The target is a heavy-metal-associated domain from a protein of a Nitrososphaerales archaeon, and the binder is a nanobody of 118 residues.

Target sequence: MVDLKEKQRIRVRIVGMDCYSCSLLLDRTLRRVKGIERVRVNYVLDTVFVEFDPSIISENDILQMIKKKTGYDAFINH

Starting nanobody: QVQLQESGGGLVQAGGSLRLSCAASGSISSRYIPGWYRQAPGKEREFVAAILRDGDTLYADSVKGRFTISRDNAKNTVYLQMNSLKPEDTAVYYCAVHDASYGSKEYWGQGTQVTVSS

Predicted starting complex, target first:
Amino acid sequence: MVDLKEKQRIRVRIVGMDCYSCSLLLDRTLRRVKGIERVRVNYVLDTVFVEFDPSIISENDILQMIKKKTGYDAFINH
Amino acid sequence: QVQLQESGGGLVQAGGSLRLSCAASGSISSRYIPGWYRQAPGKEREFVAAILRDGDTLYADSVKGRFTISRDNAKNTVYLQMNSLKPEDTAVYYCAVHDASYGSKEYWGQGTQVTVSS
Repeated sequence: MVDLKEKQRIRVRIVGMDCYSCSLLLDRTLRRVKGIERVRVNYVLDTVFVEFDPSIISENDILQMIKKKTGYDAFINH
Repeated sequence: QVQLQESGGGLVQAGGSLRLSCAASGSISSRYIPGWYRQAPGKEREFVAAILRDGDTLYADSVKGRFTISRDNAKNTVYLQMNSLKPEDTAVYYCAVHDASYGSKEYWGQGTQVTVSS
């Protein structure tokens, strides 16, 4: 019982996401990823808010998935 | 520099099927993300389906299990097989291609009307 599962929240900066349809695509991409529980994309600010289960997926896994599946470069604003 | 033309729309009864095609003027290589979007009168354009760069397919919840997106790279063509159509699927369907490699370029077709009668 040492590793209690806790949801984590990050704000991810997306390089060059500047269209509404791009945000729809990214939103749907992330929502199906196991371990991601909530997604909010703000393409005006080039950011996506992600709530996830760190026992299932890491921050780096999220960044790699974004690049691999969509081609967007991404980094985390802390 | 990608030009897209949709075809295959029309009038169909509920429960019926249609296959939409999207012919591209240039190569739609694996770096592009082809997809289908739709817009009903008085509503915002919504996502329908896409093929991601790793080949994985995405669907809106409202069409999952009924619609299938596919591509034929030799023909530079993207397809949307629409089965078990409902009146709620009535919309103009747009083909689009996204390219994140150059600052999020997107290319759109002119749309094809799909009308599903009850």

The site ran from a target loop (V15 to C19) along a helix bearing S21, C22, L25, R28, T29 and R32. Alongside lay another helical stretch, K68 to T70, and the loop residues G71 and Y72. Numbering is sequential along each chain, with no antibody scheme applied.

All structures and effects on binding described here were computed, not measured. Each round modified the parent, meaning the best design up to that point.

## Round 1: CDR2 and CDR3

The first substitutions were R53V and L58D in CDR2 and S101G in CDR3. R53 had lain against target K69, T70 and G71, close to K67, and L58 against R28, T29 and R32. S101 had no lasting contact. The triple mutant was classed as strongly affinity-enhancing in the prediction and became the parent.

V53 kept the main-chain hydrogen bond to K69, while D58 formed a salt bridge with R28. Removing a positive charge near K67 and adding a negative one beside the arginines probably both suited this basic surface, though neither was tested alone.

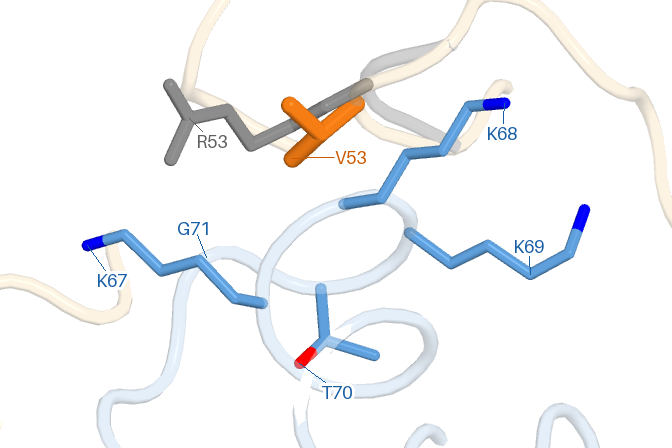
R53V beside target K67 to G71, with the old side chain in gray, the new one in orange and target residues in blue. The close-ups each come from a single predicted structure, whose polar contacts are dashed; a bond that most other predictions lack is treated as absent in the text.

## Round 2: positions 56 and 58

D56E and D58T altered CDR2, where D56 had formed salt bridges with target R32 and K69, and D58 with R28. Together they made predicted binding much weaker, and the parent stood.

E56 paired only with K69, and T58 merely grazed the arginines. Binder D61 picked up R28, but this apparently did not make up for the lost pairing.

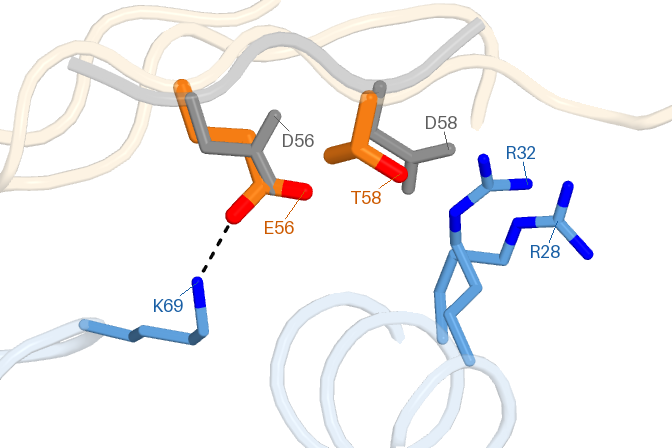
D58T and D56E with target R28, R32 and K69.

## Round 3: positions 98 and 102

H98L and Y102P both fell in CDR3. H98 had hydrogen-bonded to target S21 and rested on C22 and L25, whereas Y102 had no stable partner. The computed binding call was a gain, and both substitutions were carried forward.

L98 covered the same patch without the hydrogen bond, and binder E106 gained one to the backbone of Y20. Leucine plausibly suited this largely nonpolar spot. P102 made no steady contact, but it may have contributed by stiffening the loop.

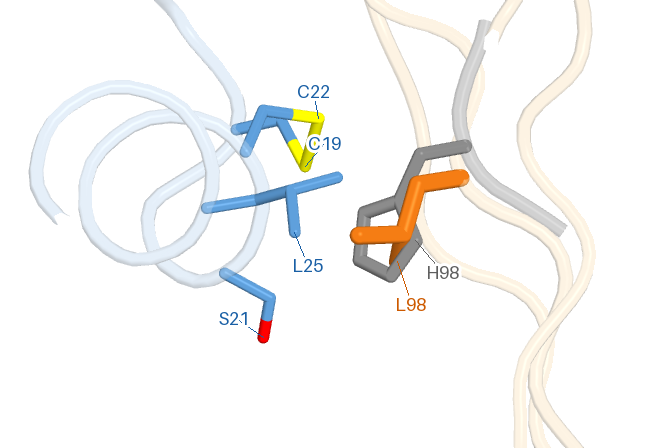
H98L among target C19, S21, C22 and L25.

## Round 4: position 54

D54E lengthened a CDR2 side chain that had formed a salt bridge with target K69, beside a main-chain hydrogen bond to K68. This mutant was predicted to be strongly affinity-reducing and was dropped.

E54 still touched K68 but lost those polar interactions, and binder D56 lost its bridge to R32. Since the charge was unchanged, the extra methylene probably spoiled a closely fitted turn.

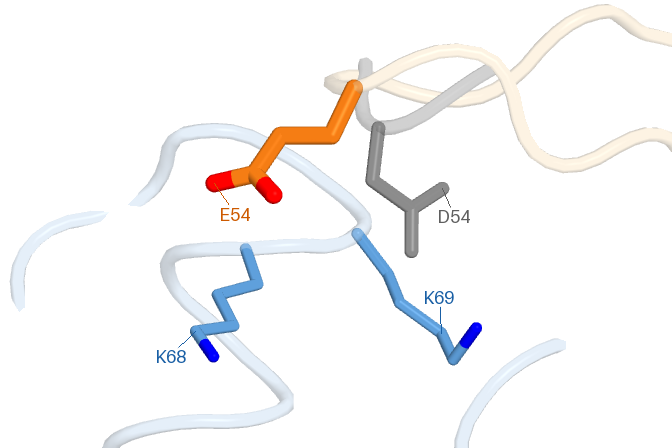
D54E next to target K68 and K69.

## Round 5: positions 52 and 54

L52W and D54W put tryptophans into CDR2. L52 had sat against target L25 and K69, and D54 had held K68 and K69. The pair made modelled binding far weaker, so neither was kept.

The variant could not be placed reliably on the target, leaving no contacts to interpret. Crowding and the loss of the aspartate were both plausible causes.

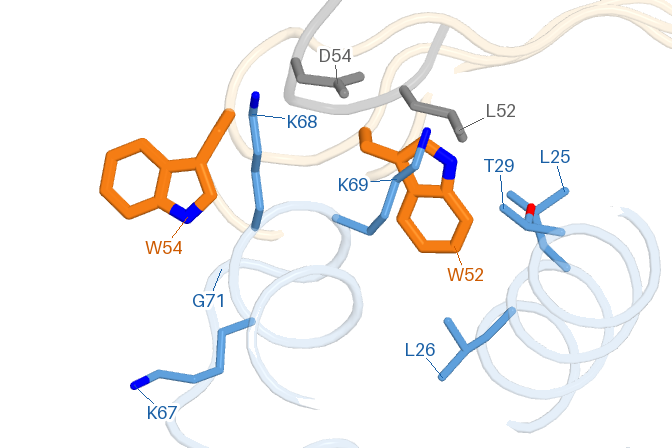
L52W and D54W near target L25, T29, K68 and K69.

## Round 6: position 100

A100M enlarged a CDR3 residue that had touched target Y72. The predicted binding call was essentially no change, and alanine stayed.

M100 reached C22 and T70 as well, while binder I33 lost its contact with T70. There seemed to be room here, but little to gain by filling it.

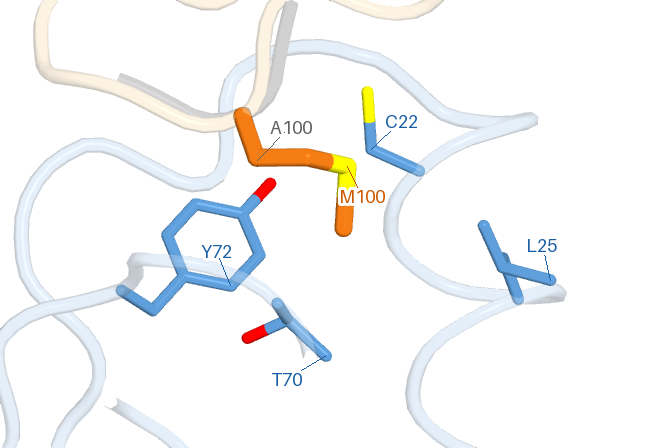
A100M with target C22, L25, T70 and Y72.

## Round 7: positions 52, 104 and 106

L52V in CDR2 came with S104T and E106L in CDR3. L52 had touched target L25 and K69, and S104 had hydrogen-bonded to the backbone of D18 and C19. E106 had bonded to the backbone of Y20 and S21 and to the S21 hydroxyl. The prediction classed this mutant as strongly affinity-reducing, and it was set aside.

No dependable binding mode emerged. Leucine cannot replace a carboxylate's hydrogen bonds at the start of a helix, which made E106L a reasonable suspect, but the other substitutions could also have mattered.

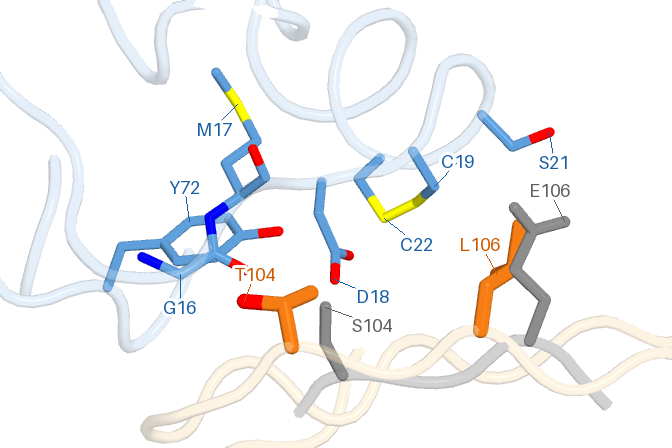
S104T and E106L by target G16 to C19, S21, C22 and Y72.

## Round 8: positions 53 and 98

V53R restored the original arginine where valine had lain on target K69 and T70, and L98D replaced the leucine on S21, C22 and L25. These made expected binding much weaker, and the parent was retained.

R53 again sat near the like charge of K67, while D98 hydrogen-bonded to S21 but no longer reached L25. Either charge may have been poorly placed.

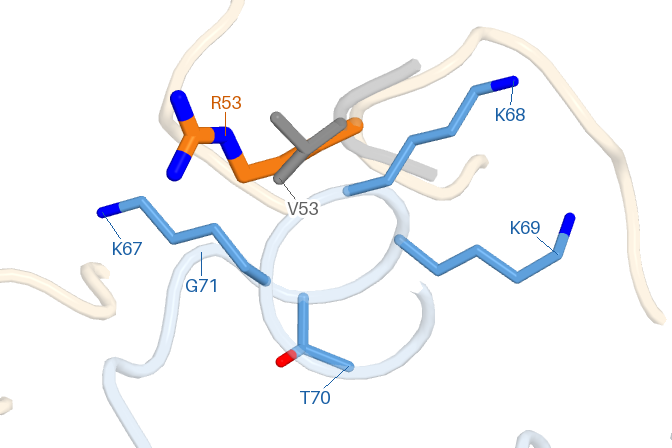
V53R alongside target K67 to G71.

## Round 9: position 98

L98R, on its own, changed the CDR3 leucine lying on target S21, C22 and L25. The computed call on binding was a large loss, so leucine remained.

R98 hydrogen-bonded to S21 and touched C22, but left L25, and binder E106 lost its bond to the Y20 backbone. Taken with round 8, this suggested that the patch disfavored charge of either sign, and that a bond to S21 was poor compensation.

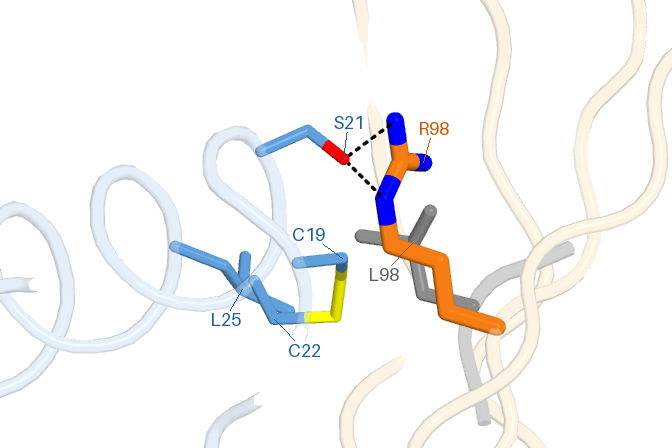
L98R with target C19, S21, C22 and L25.

## Round 10: position 57

T57V removed a hydroxyl from a CDR2 residue that had only brushed target R32. The mutant was classed as about affinity-neutral in the model and was not adopted.

V57 was just as peripheral, which probably explained the indifference.

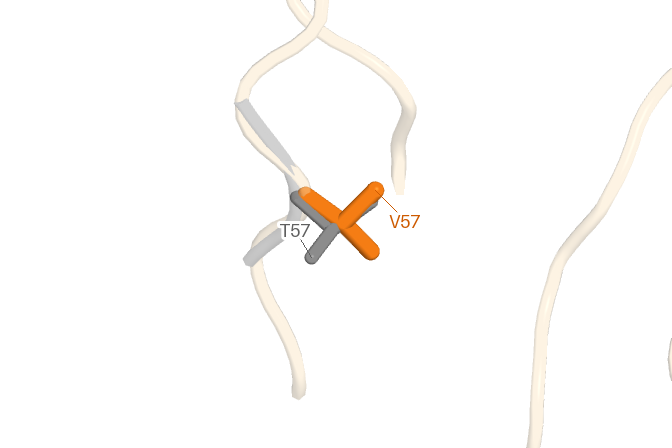
T57V, with no target residue near enough to be drawn.

## Round 11: positions 52, 101 and 106

Here L52F was combined with G101R and E106Q. L52 had contacted target L25 and K69, G101 had skimmed G16, and E106 had hydrogen-bonded to Y20 and S21. The combination made predicted binding far weaker and was discarded.

The modelled complex was too uncertain to read. A bulkier residue at 52, a lost glycine and a more positive binder facing a basic site were all possible explanations.

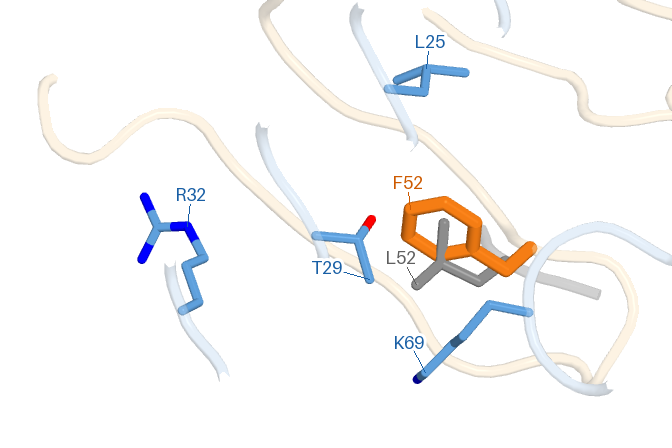
L52F near target L25, T29, R32 and K69.

## Round 12: position 59

Y59I changed a CDR2 residue whose backbone had hydrogen-bonded to target R28. The modelled binding call was little or no change, and tyrosine was kept.

I59 made only glancing contact with R28 and R32, so neither the ring nor that bond appeared essential.

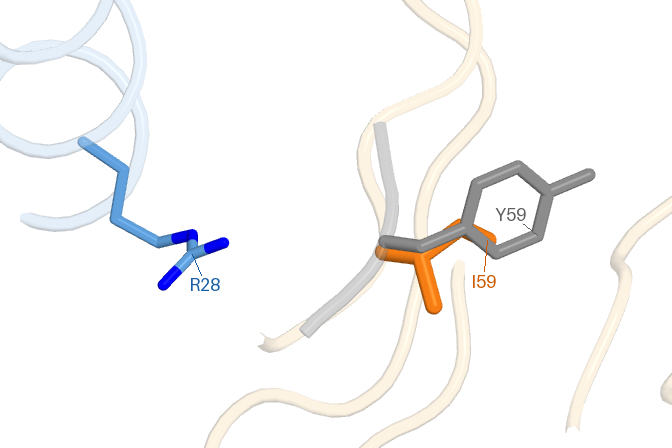
Y59I beside target R28.

## Round 13: position 99

D99Y replaced a CDR3 aspartate that had scarcely reached target C22. This mutant was predicted to be affinity-enhancing and became the new parent.

Y99 itself only brushed C19 and C22. However, R31 in the binder's CDR1 now hydrogen-bonded to the backbone of G71, and A100 settled on C22, although L98 lost L25. The benefit was probably indirect, through a rearrangement of the binder's loops.

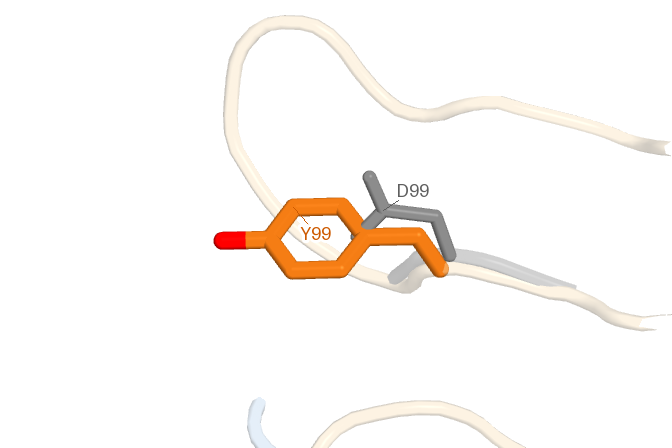
D99Y, with no target residue close enough to appear.

## Round 14: positions 53, 59 and 99

V53S, Y59W and Y99I came together. V53 had rested on target K69 and T70, the Y59 backbone had bonded to R28, and Y99 had lain at the fringe of C19 and C22. They made computed binding much weaker, and the parent held.

S53 added a hydrogen bond to the K69 backbone, and W59 preserved the one to R28. Yet the contacts that binder R31 and A100 had gained in round 13 vanished. That fitted a supporting role for Y99, though losing the nonpolar valine may also have cost something.

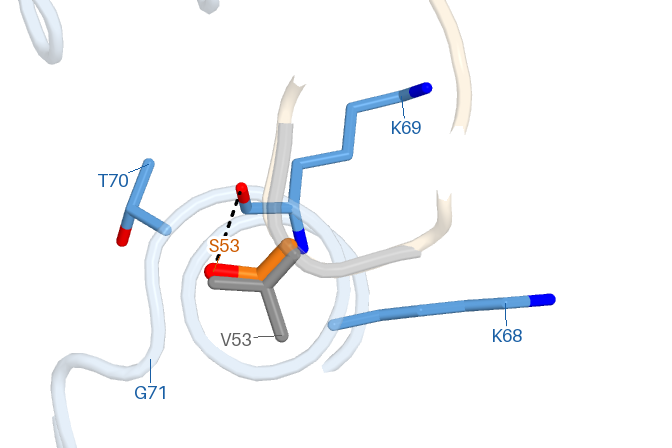
V53S with target K68 to G71.

## Round 15: positions 31 and 105

R31L in CDR1 was paired with K105I in CDR3. R31 had hydrogen-bonded to the backbone of target G71, while K105 had hardly touched C19. The predicted call for binding was a loss, and neither was retained.

L31 found no steady partner, I105 remained marginal, and binder A100 slipped off C22. Losing the G71 bond was a likely contributor, although R31L was not isolated.

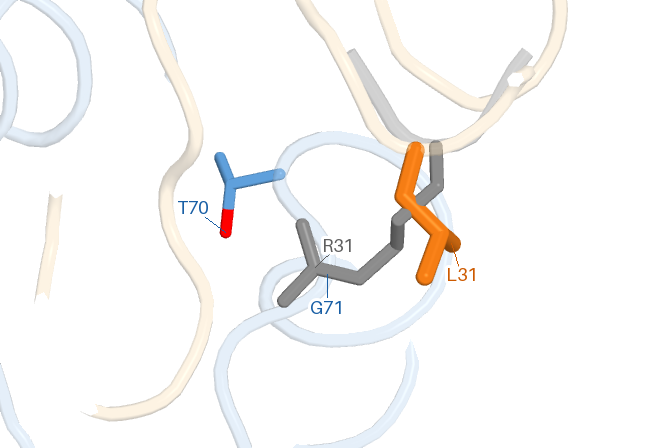
R31L near target T70 and G71.

## Round 16: positions 53 and 103

V53L enlarged the CDR2 residue on target K69 and T70, and G103N added a side chain where CDR3 had just skirted D18. The double mutant was computed to be roughly affinity-neutral, leaving the parent in place.

L53 reproduced the valine's contacts, and N103 stayed at the margin. Position 53 seemed to accept either aliphatic side chain.

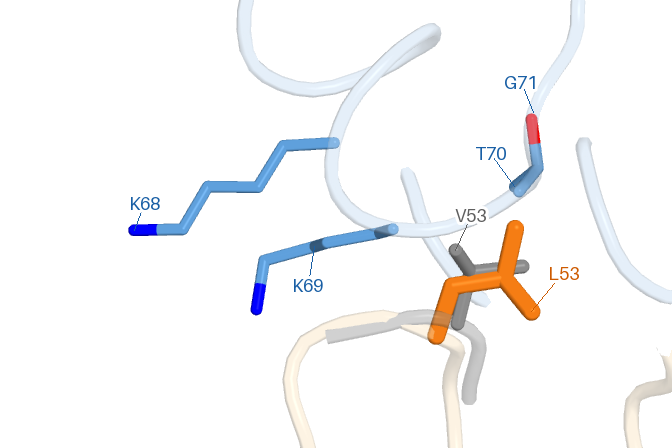
V53L against target K68 to G71.

## Round 17: positions 31 and 52

R31N and L52Y replaced the arginine bonded to target G71 and the leucine on L25 and K69. They made modelled binding far weaker and were not carried forward.

N31 had no lasting contact. Y52 kept the leucine's partners and added a hydrogen bond to T29, while binder P102 lost G16 and E106 lost its packing on S21. The missing G71 bond, a shift caused by the larger ring, or both may have been responsible.

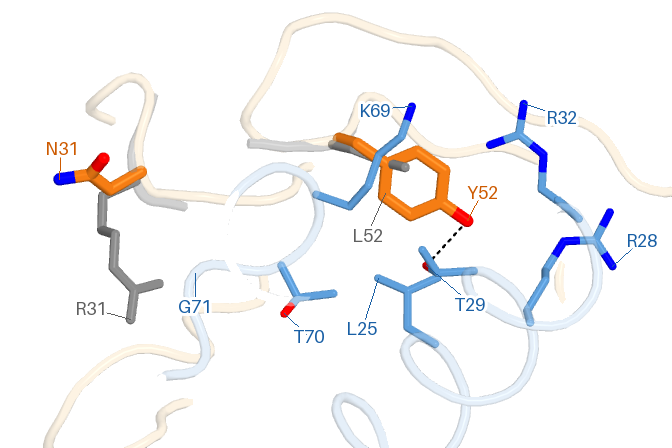
L52Y and R31N with target L25, T29, K69 and G71 among the residues drawn.

## Round 18: positions 52, 54 and 105

L52Y, D54E and K105Y were made together. L52 had lain on target L25 and K69, D54 had gripped K68 and K69, and K105 had grazed C19. The expected effect on binding was a large loss, and the parent remained.

The model gave no trustworthy placement. D54E had been costly alone in round 4 and might account for much of this.

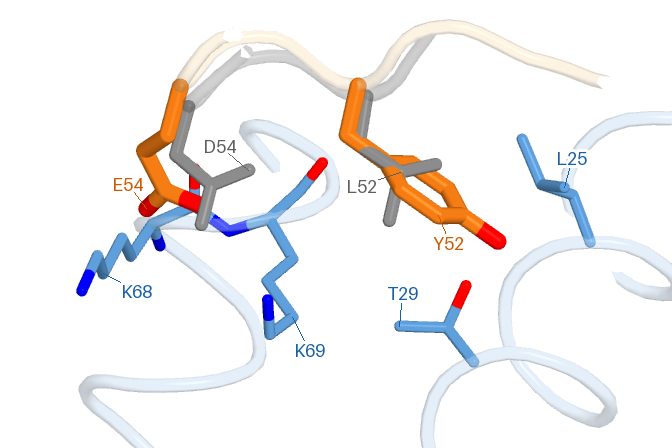
L52Y and D54E, laid onto the parent's pose, with target L25, T29, K68 and K69.

## The best design

The best design came from round 13 and carried R53V, L58D, H98L, D99Y, S101G and Y102P. Its interface was modelled with confidence, and its predicted binding was far stronger than that of the starting nanobody.

Final sequence: QVQLQESGGGLVQAGGSLRLSCAASGSISSRYIPGWYRQAPGKEREFVAAILVDGDTDYADSVKGRFTISRDNAKNTVYLQMNSLKPEDTAVYYCAVLYAGPGSKEYWGQGTQVTVSS

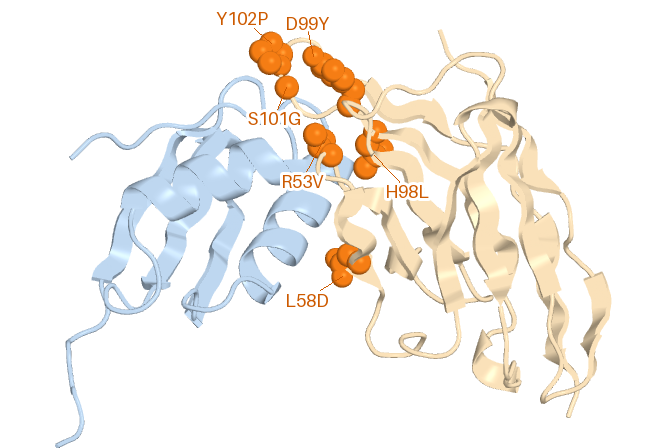
The whole final complex, with the target in pale blue, the binder in pale orange and side chains that differ from the start as orange spheres.

## What the target wants

The predictions favored an acidic CDR2 against the target's basic face, with D54 and D56 at K69 and D58 at R28 and R32. Length mattered as well as charge, since glutamate could not stand in at 54. An aliphatic residue, valine or leucine, suited 53. Leucine looked safest at 52, where every replacement fared badly, though always alongside other substitutions.

In CDR3, the predictions favored leucine at 98 against target S21 and C22, and tyrosine at 99, apparently to support binder R31 in reaching the G71 backbone. They also favored keeping that arginine and the E106 carboxylate at target Y20 and S21, although neither was tested alone. Binder positions 57, 59 and 100 tolerated the substitutions tried without benefit.

The clearest things to avoid were a longer side chain at 54 and arginine at 98. On less direct evidence, the predictions also argued against an acid at 98, a positive charge near target K67 and large rings at 52.